# Mutational analysis of an antibody Fv against a bacterial SRPBCC family protein

The target was a bacterial SRPBCC family protein.

Target sequence: MRIEFSEFIPLPAEDVFAYFRTPADWVRLYGFAGHSEDRGAGWYAVPLQRFPFPLVAKNTALELPRLAHWEFRGFWRGCGEVRITERPGGVQLEGYEEITARWLPGLSWLLARLFMEREFRRIWALGCRRLRRQAGEAVA

Starting Fv, numbered sequentially along each chain: VH: EVQLVQSGAEVKKPGESLRISCKGSGYTFTSDSTTWVRQMPGKGLEWMGRIYLDSSHTNYSPSFQGHVTISADKSISTAYLQWSSLKASDTAMYYCARVDEDVFDILDYWGQGTLVTVSS VL: DIQMTQSPSSLSASVGDRVTITCRASQSISSYLNWYQQKPGKAPKLLIYAASILQSGVPSRFSGSGSGTDFTLTISSLQPEDFATYYCQQNVLAPPKTFGQGTKVEIK

Structure prediction before any mutation:
Amino acid sequence: MRIEFSEFIPLPAEDVFAYFRTPADWVRLYGFAGHSEDRGAGWYAVPLQRFPFPLVAKNTALELPRLAHWEFRGFWRGCGEVRITERPGGVQLEGYEEITARWLPGLSWLLARLFMEREFRRIWALGCRRLRRQAGEAVA
Amino acid sequence: EVQLVQSGAEVKKPGESLRISCKGSGYTFTSDSTTWVRQMPGKGLEWMGRIYLDSSHTNYSPSFQGHVTISADKSISTAYLQWSSLKASDTAMYYCARVDEDVFDILDYWGQGTLVTVSS
Amino acid sequence: DIQMTQSPSSLSASVGDRVTITCRASQSISSYLNWYQQKPGKAPKLLIYAASILQSGVPSRFSGSGSGTDFTLTISSLQPEDFATYYCQQNVLAPPKTFGQGTKVEIK
Repeated sequence: MRIEFSEFIPLPAEDVFAYFRTPADWVRLYGFAGHSEDRGAGWYAVPLQRFPFPLVAKNTALELPRLAHWEFRGFWRGCGEVRITERPGGVQLEGYEEITARWLPGLSWLLARLFMEREFRRIWALGCRRLRRQAGEAVA
Repeated sequence: EVQLVQSGAEVKKPGESLRISCKGSGYTFTSDSTTWVRQMPGKGLEWMGRIYLDSSHTNYSPSFQGHVTISADKSISTAYLQWSSLKASDTAMYYCARVDEDVFDILDYWGQGTLVTVSS
Repeated sequence: DIQMTQSPSSLSASVGDRVTITCRASQSISSYLNWYQQKPGKAPKLLIYAASILQSGVPSRFSGSGSGTDFTLTISSLQPEDFATYYCQQNVLAPPKTFGQGTKVEIK
């Protein structure tokens, strides 16, 4: 499954990229417990609010403050990337996630795909909401 | 068949060192992690710490940090729990358990336990 | 650290009874909760993970429910082999992955 996103965020590039320096930083965008687990060698386990299966991820490319690429292992497989381009008044945050999961018995492939896609789009929306809130606080 | 086989019971005196072992078989030892759990006589289970075998990274409960050392030898699929100086309060049953890599720290297969008795 | 409190500490019940054990976390753990069974002289056995998912090979009379701070293990019809001590464990990502103090189930 592939999810693409592009959003304008009225924050400096460094402030946005702070959430992508390691997979542990993702939890600050959408983490319900505010914690991640360091598994060593650059791997982190990041909790998902509605799934008992963490995102286990490692950054495989990092170009500060403009690009992070990561891969997943464990229950979730695939990769993702964010790219930050400076624009007047903020940044354009673009990226994608290509994610598959271990198939659960008894679920149709189509229904499982739609459920997973909806959930990962929801997670992205939560992250964008957090970033926009941060931008509003900086103005105040 | 997944199995974890622990070293035999130990009787020690306070101040002595000890290393107990947990040998895994029937799975890829280095793709999972191994957790140690203490059970004092007549008491409940206590999470002590865990080692991720592919990275050798360890996490400890604050109650055991600096008191025990968790390590592994990947070549023989064996994890270790070690004390440099035992105390009488270390008298307990010690279990190792395998952690399923797909879920956070579920202990799906357990060793038989190693009883450690520390008395003067 | 997240404290896990089980109740009751022990109970007595008859074969065929519905048994309910509760577990409370000192802060929200979402659904990151496991249940284990331990019989005397034996290692613990995983029954339920993620609050409600039965481990393979666990009888369907066992069920788990709850989210956030309050969780329940239910045995719908107690069997003679269910005499044991039951432990909950939170496994939210930050160590330690604390256990509850246990609930001993005895047959009358």

All structures, and every gain, loss or neutral effect described here, were computed rather than measured.

## 1. Heavy H57S + light L93F

Heavy H57 lay against target D38, R39 and G40, hydrogen-bonding to the D38 backbone, while light L93 covered target S36, E37 and A45 to P47. With both replaced, predicted binding was far poorer than for the starting design, which remained the current lead. The mutant could not be placed reliably on the target. Serine may have been too short or phenylalanine too bulky, but the effects were inseparable.

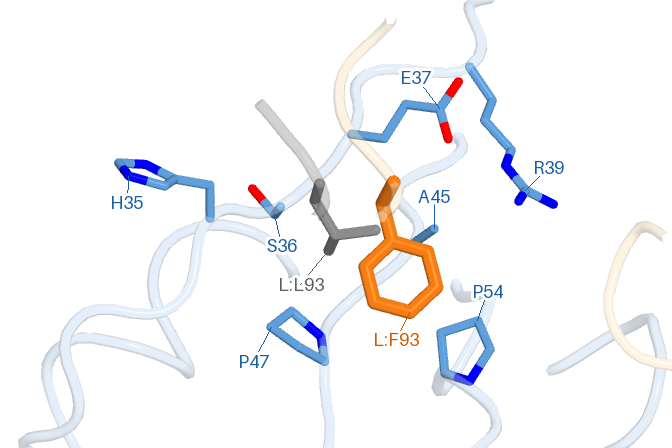
Light L93F near target E37, A45 and P47, with the old side chain gray, the new one orange and target residues blue. Only one of the repeated predictions is pictured each time, with dashes for its possible hydrogen bonds; only those that persist from model to model count as bonds in the text.

## 2. Heavy D102S + light Y32D

Heavy D102 formed a salt bridge with target R102. Light Y32 rested among target F32, P47 and P52 and hydrogen-bonded to the backbone of target L48 and F51. This mutant was predicted to bind far more loosely than the current lead and was discarded. No dependable complex emerged, although a small, charged aspartate would plausibly suit that nonpolar loop surface poorly.

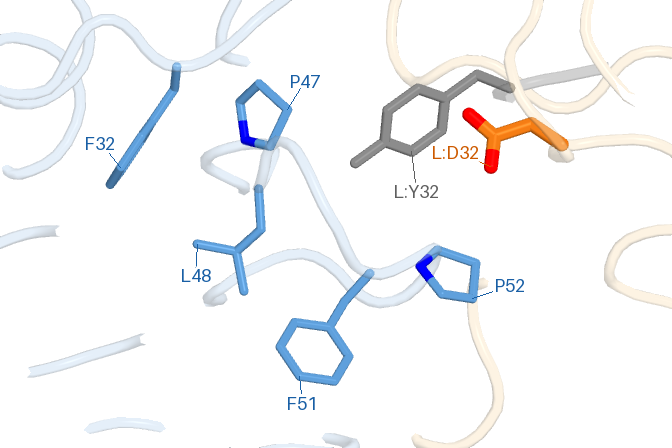
Light Y32D beside target F32, P47, L48, F51 and P52.

## 3. Heavy Y52L + light I29H

Heavy Y52, in CDR-H2, hydrogen-bonded to target E37 and R39 and leaned against the latter; light I29 had no persistent contact. Modelling suggested that the pair greatly loosened binding, and the current lead stood. The binding geometry was uncertain. Loss of the flat ring beside target R39 was one possible cause, and disturbance of CDR-L1 another.

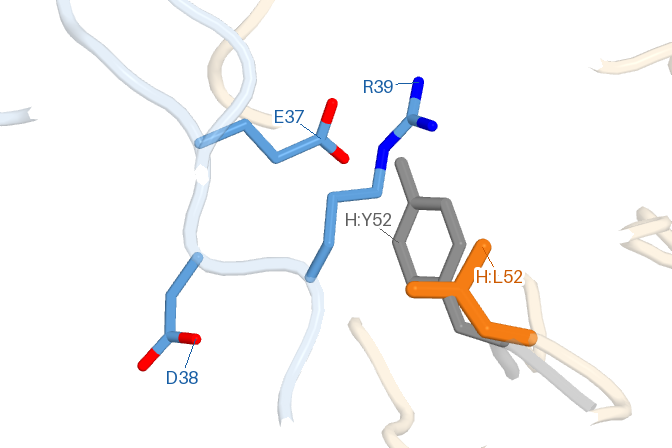
Heavy Y52L beside target E37, D38 and R39.

## 4. Heavy S55L + light L93R

Heavy S55 hydrogen-bonded to the target R39 backbone and touched G40, while light L93 occupied the patch around target A45 and P47. With these mutations, binding was expected to be far poorer, so the current lead was kept. No trustworthy arrangement was found. Leucine lacks serine's hydroxyl, and arginine would bring length and charge to a largely nonpolar patch; either could have mattered.

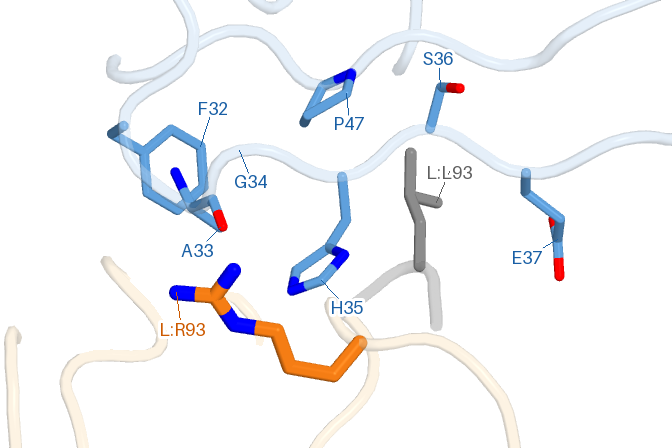
Light L93R, laid onto the earlier design's pose, near target F32 to E37 and P47.

## 5. Heavy Y52F + heavy V103S

Heavy Y52 offered its hydroxyl to target E37 and R39, whereas heavy V103 only grazed target F53. The mutant was predicted to bind more tightly and became the current lead. Heavy F52 lay against target E37 and R39, heavy S103 made no steady contact, and heavy N59 gained a hydrogen bond to target E37. The hydroxyl therefore seemed dispensable when the ring remained, although neither mutation could be credited alone.

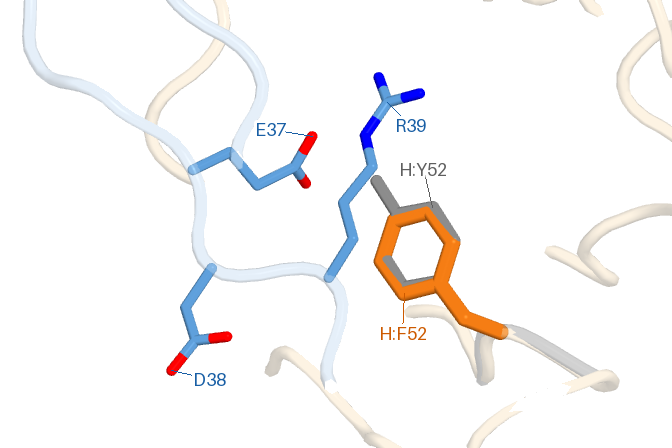
Heavy Y52F beside target E37, D38 and R39.

## 6. Heavy T58I + light L93P

Heavy T58 had no lasting target contact, and light L93 now touched target A45, V46, P47 and P54. The modelled complex suggested much tighter binding, and both mutations entered the current lead. Light P93 retained contact with target A45, P47 and P54 and made a backbone-to-backbone hydrogen bond with target E37, which heavy F52 no longer touched. Light K97 came near the like-charged target R39. Compact, rigid proline may have favorably shaped CDR-L3, although heavy I58, still without steady contact, could have helped indirectly.

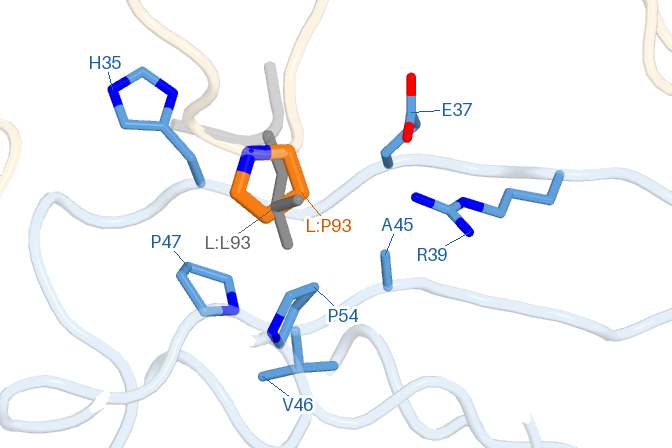
Light L93P among target E37, A45, P47 and P54.

## 7. Heavy S103F + light Y32I

In the current lead, heavy S103 brushed target F53, F75 and R102. Light Y32 nestled among target F32, P47 and F51 to F53, keeping its backbone hydrogen bonds. With both substituted, predicted binding was poorer, and neither mutation was kept. Heavy F103 found no stable partner, light I32 touched only target P52, and light S31 and A50 lost contacts with the same loop. Hydrophobicity alone apparently could not replace tyrosine's ring and hydroxyl.

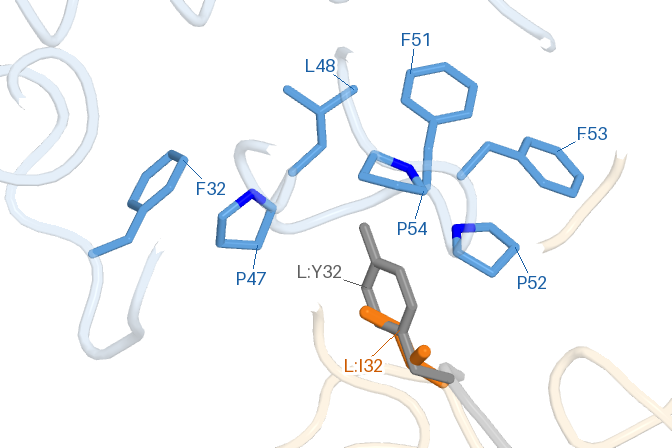
Light Y32I beside target F32, P47, L48 and F51 to P54.

## 8. Heavy F52G + light Q27R

Heavy F52 rested against target R39, and light Q27 hydrogen-bonded to target H35. The mutant was computed to bind more loosely than the current lead and was dropped. Heavy G52 scarcely reached target R39, and light R27 had no steady contact. Heavy D54 lost its salt bridge to target R73, and heavy S55 its hold on target R39 and G40. Removing the ring may have rearranged CDR-H2, with new polar contacts from heavy R50, L53 and D102 failing to compensate.

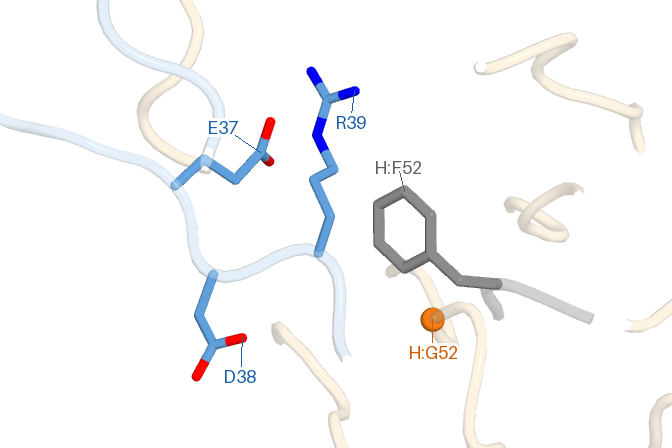
Heavy F52G beside target E37, D38 and R39.

## 9. Heavy D102Y + light S30L

Heavy D102 now formed a salt bridge with target R77, and its backbone hydrogen-bonded to target F75 and R102. Light S30 touched target F32 and hydrogen-bonded to the Q49 backbone. Modelling suggested essentially unchanged binding, so the current lead stayed. Heavy Y102 kept only the backbone bond to target F75, and light L30 lay against target Q49. Neither original side chain seemed essential, although opposing effects could have cancelled.

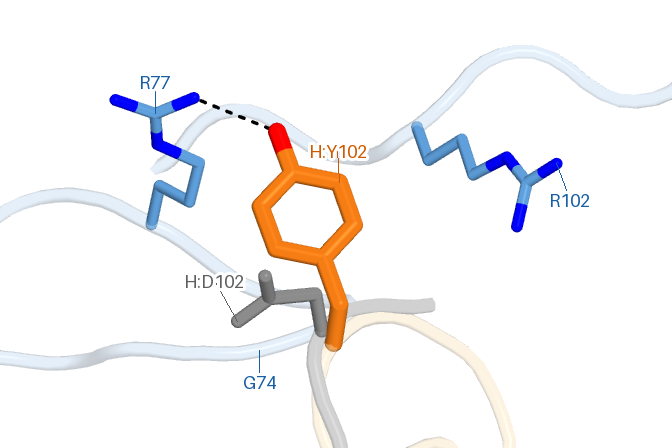
Heavy D102Y near target G74, R77 and R102.

## 10. Heavy D54L + heavy S103K

Heavy D54 formed a salt bridge with target R73, while heavy S103 skimmed target F53, F75 and R102. With these mutations, binding was expected to be far poorer, and the current lead was retained. The mutant had no reliable binding geometry. Removing an acid and adding a base near target arginines plausibly worsened the charge match.

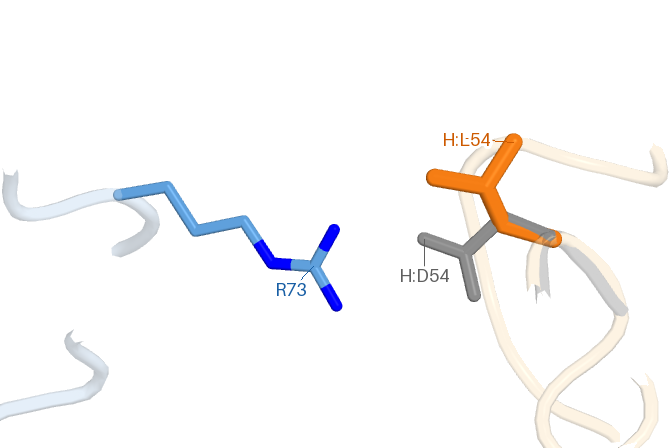
Heavy D54L, laid onto the earlier design's pose, beside target R73.

## 11. Heavy F52P + light P93Y

Heavy F52 contacted target R39, while light P93 met target A45, P47, P54 and the E37 backbone. Predicted binding was far looser than for the current lead, and the mutant was set aside. Its contacts could not be assigned with confidence. Proline may have distorted CDR-H2, and tyrosine may have crowded the site of light 93, consistent with the phenylalanine and arginine mutants.

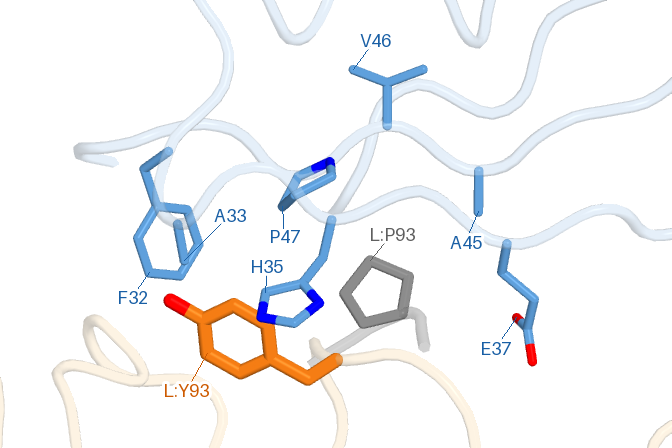
Light P93Y, laid onto the earlier design's pose, near target H35, E37, A45 and P47.

## 12. Heavy S55A + heavy D102I

Heavy S55 engaged target G40 and the R39 backbone, and heavy D102 engaged target F75, R77 and R102. The modelled complex indicated weaker binding, leaving the current lead unchanged. Heavy A55 still touched target G40 but lost the hydrogen bond, and heavy I102 merely grazed target F75. Heavy E101 switched from target R73 to R102, and heavy N59 released target E37. Since tyrosine had been tolerated at heavy 102, the missing serine hydroxyl or isoleucine's branched shape seemed a likelier cause than lost charge alone.

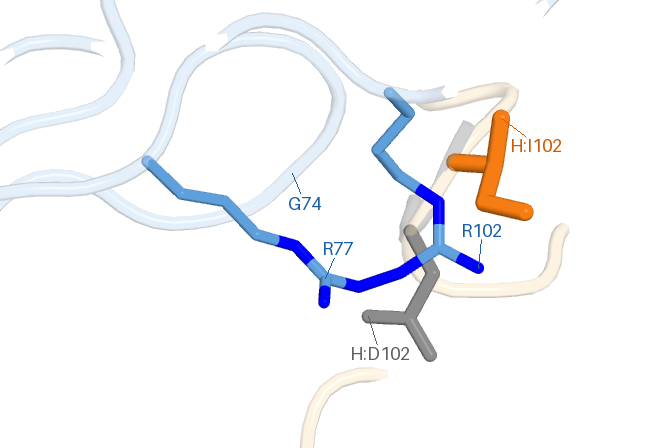
Heavy D102I near target G74, R77 and R102.

## 13. Heavy R50K + light S28H

Heavy R50 formed a salt bridge with target E37 while lying near the like-charged target R39; light S28 lightly touched target F32. With both changed, predicted binding was comparable, and the current lead remained. Heavy K50 reproduced arginine's interactions, and light H28 brushed target F32 and Q49. Heavy N59 and D105 lost bonds to target E37 and R39, respectively, but heavy F52 regained target E37 and light K97 moved away from target R39. Conserving the charge probably sufficed at heavy 50.

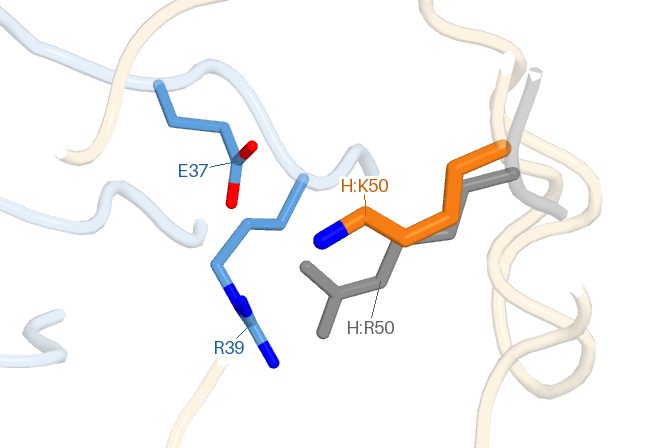
Heavy R50K beside target E37 and R39.

## 14. Heavy D102E + heavy F104G

Within CDR-H3, heavy D102 contacted target F75, R77 and R102, and heavy F104 lay against target F53 and F75. The mutant was predicted to bind more tightly and became the current lead. Heavy E102 rested against target G74 and R102, forming a salt bridge with the latter, while heavy G104 hardly reached target F53. Heavy E101 gained a salt bridge to target R39 and contact with V56, and light Y49 met target F53. A longer acid and a more flexible loop may have improved charge pairing, although their contributions were not isolated.

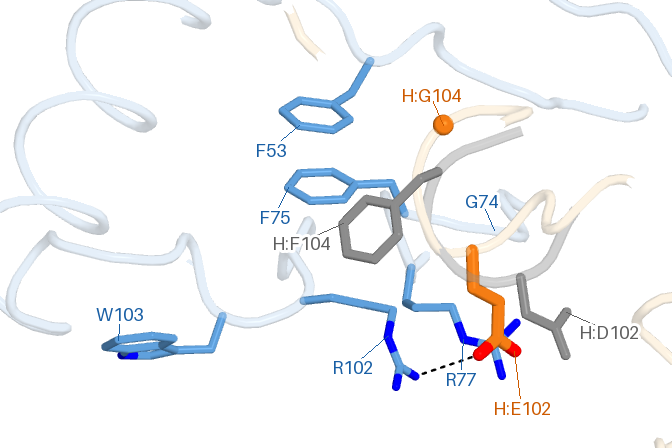
Heavy D102E + heavy F104G near target F53, G74, F75, R77 and R102.

## The resulting design and the target's preferences

The best design carried heavy Y52F + T58I + D102E + V103S + F104G and light L93P. Its complex was modelled with confidence, and its predicted binding was far better than that of the starting Fv.

Final sequence: VH: EVQLVQSGAEVKKPGESLRISCKGSGYTFTSDSTTWVRQMPGKGLEWMGRIFLDSSHINYSPSFQGHVTISADKSISTAYLQWSSLKASDTAMYYCARVDEESGDILDYWGQGTLVTVSS VL: DIQMTQSPSSLSASVGDRVTITCRASQSISSYLNWYQQKPGKAPKLLIYAASILQSGVPSRFSGSGSGTDFTLTISSLQPEDFATYYCQQNVPAPPKTFGQGTKVEIK

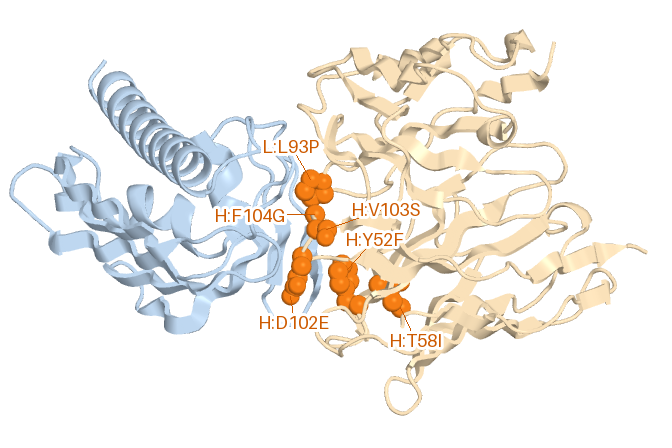
The whole final complex, with the target pale blue, the binder pale orange and side chains differing from the start as orange spheres.

Because mutations came in pairs, individual preferences remained inferences. Along target E37 to G40, the predictions favored a positive charge at heavy 50, an aromatic ring at heavy 52, and the hydrogen-bonding side chains of heavy S55, H57 and N59. Target R39, R73 and R102 were matched by acids at heavy 54, 101, 102 and 105, although heavy 102 also tolerated tyrosine. Small residues at heavy 103 and 104 accompanied this arrangement.

On the largely nonpolar surface from target A45 to P54, the predictions favored tyrosine at light 32 and compact proline at light 93. They disfavored mutants that placed large side chains at light 93, removed the ring from heavy 52 or light 32, stripped the hydroxyl from heavy 55, or made the heavy loops more positive beside the target's arginines.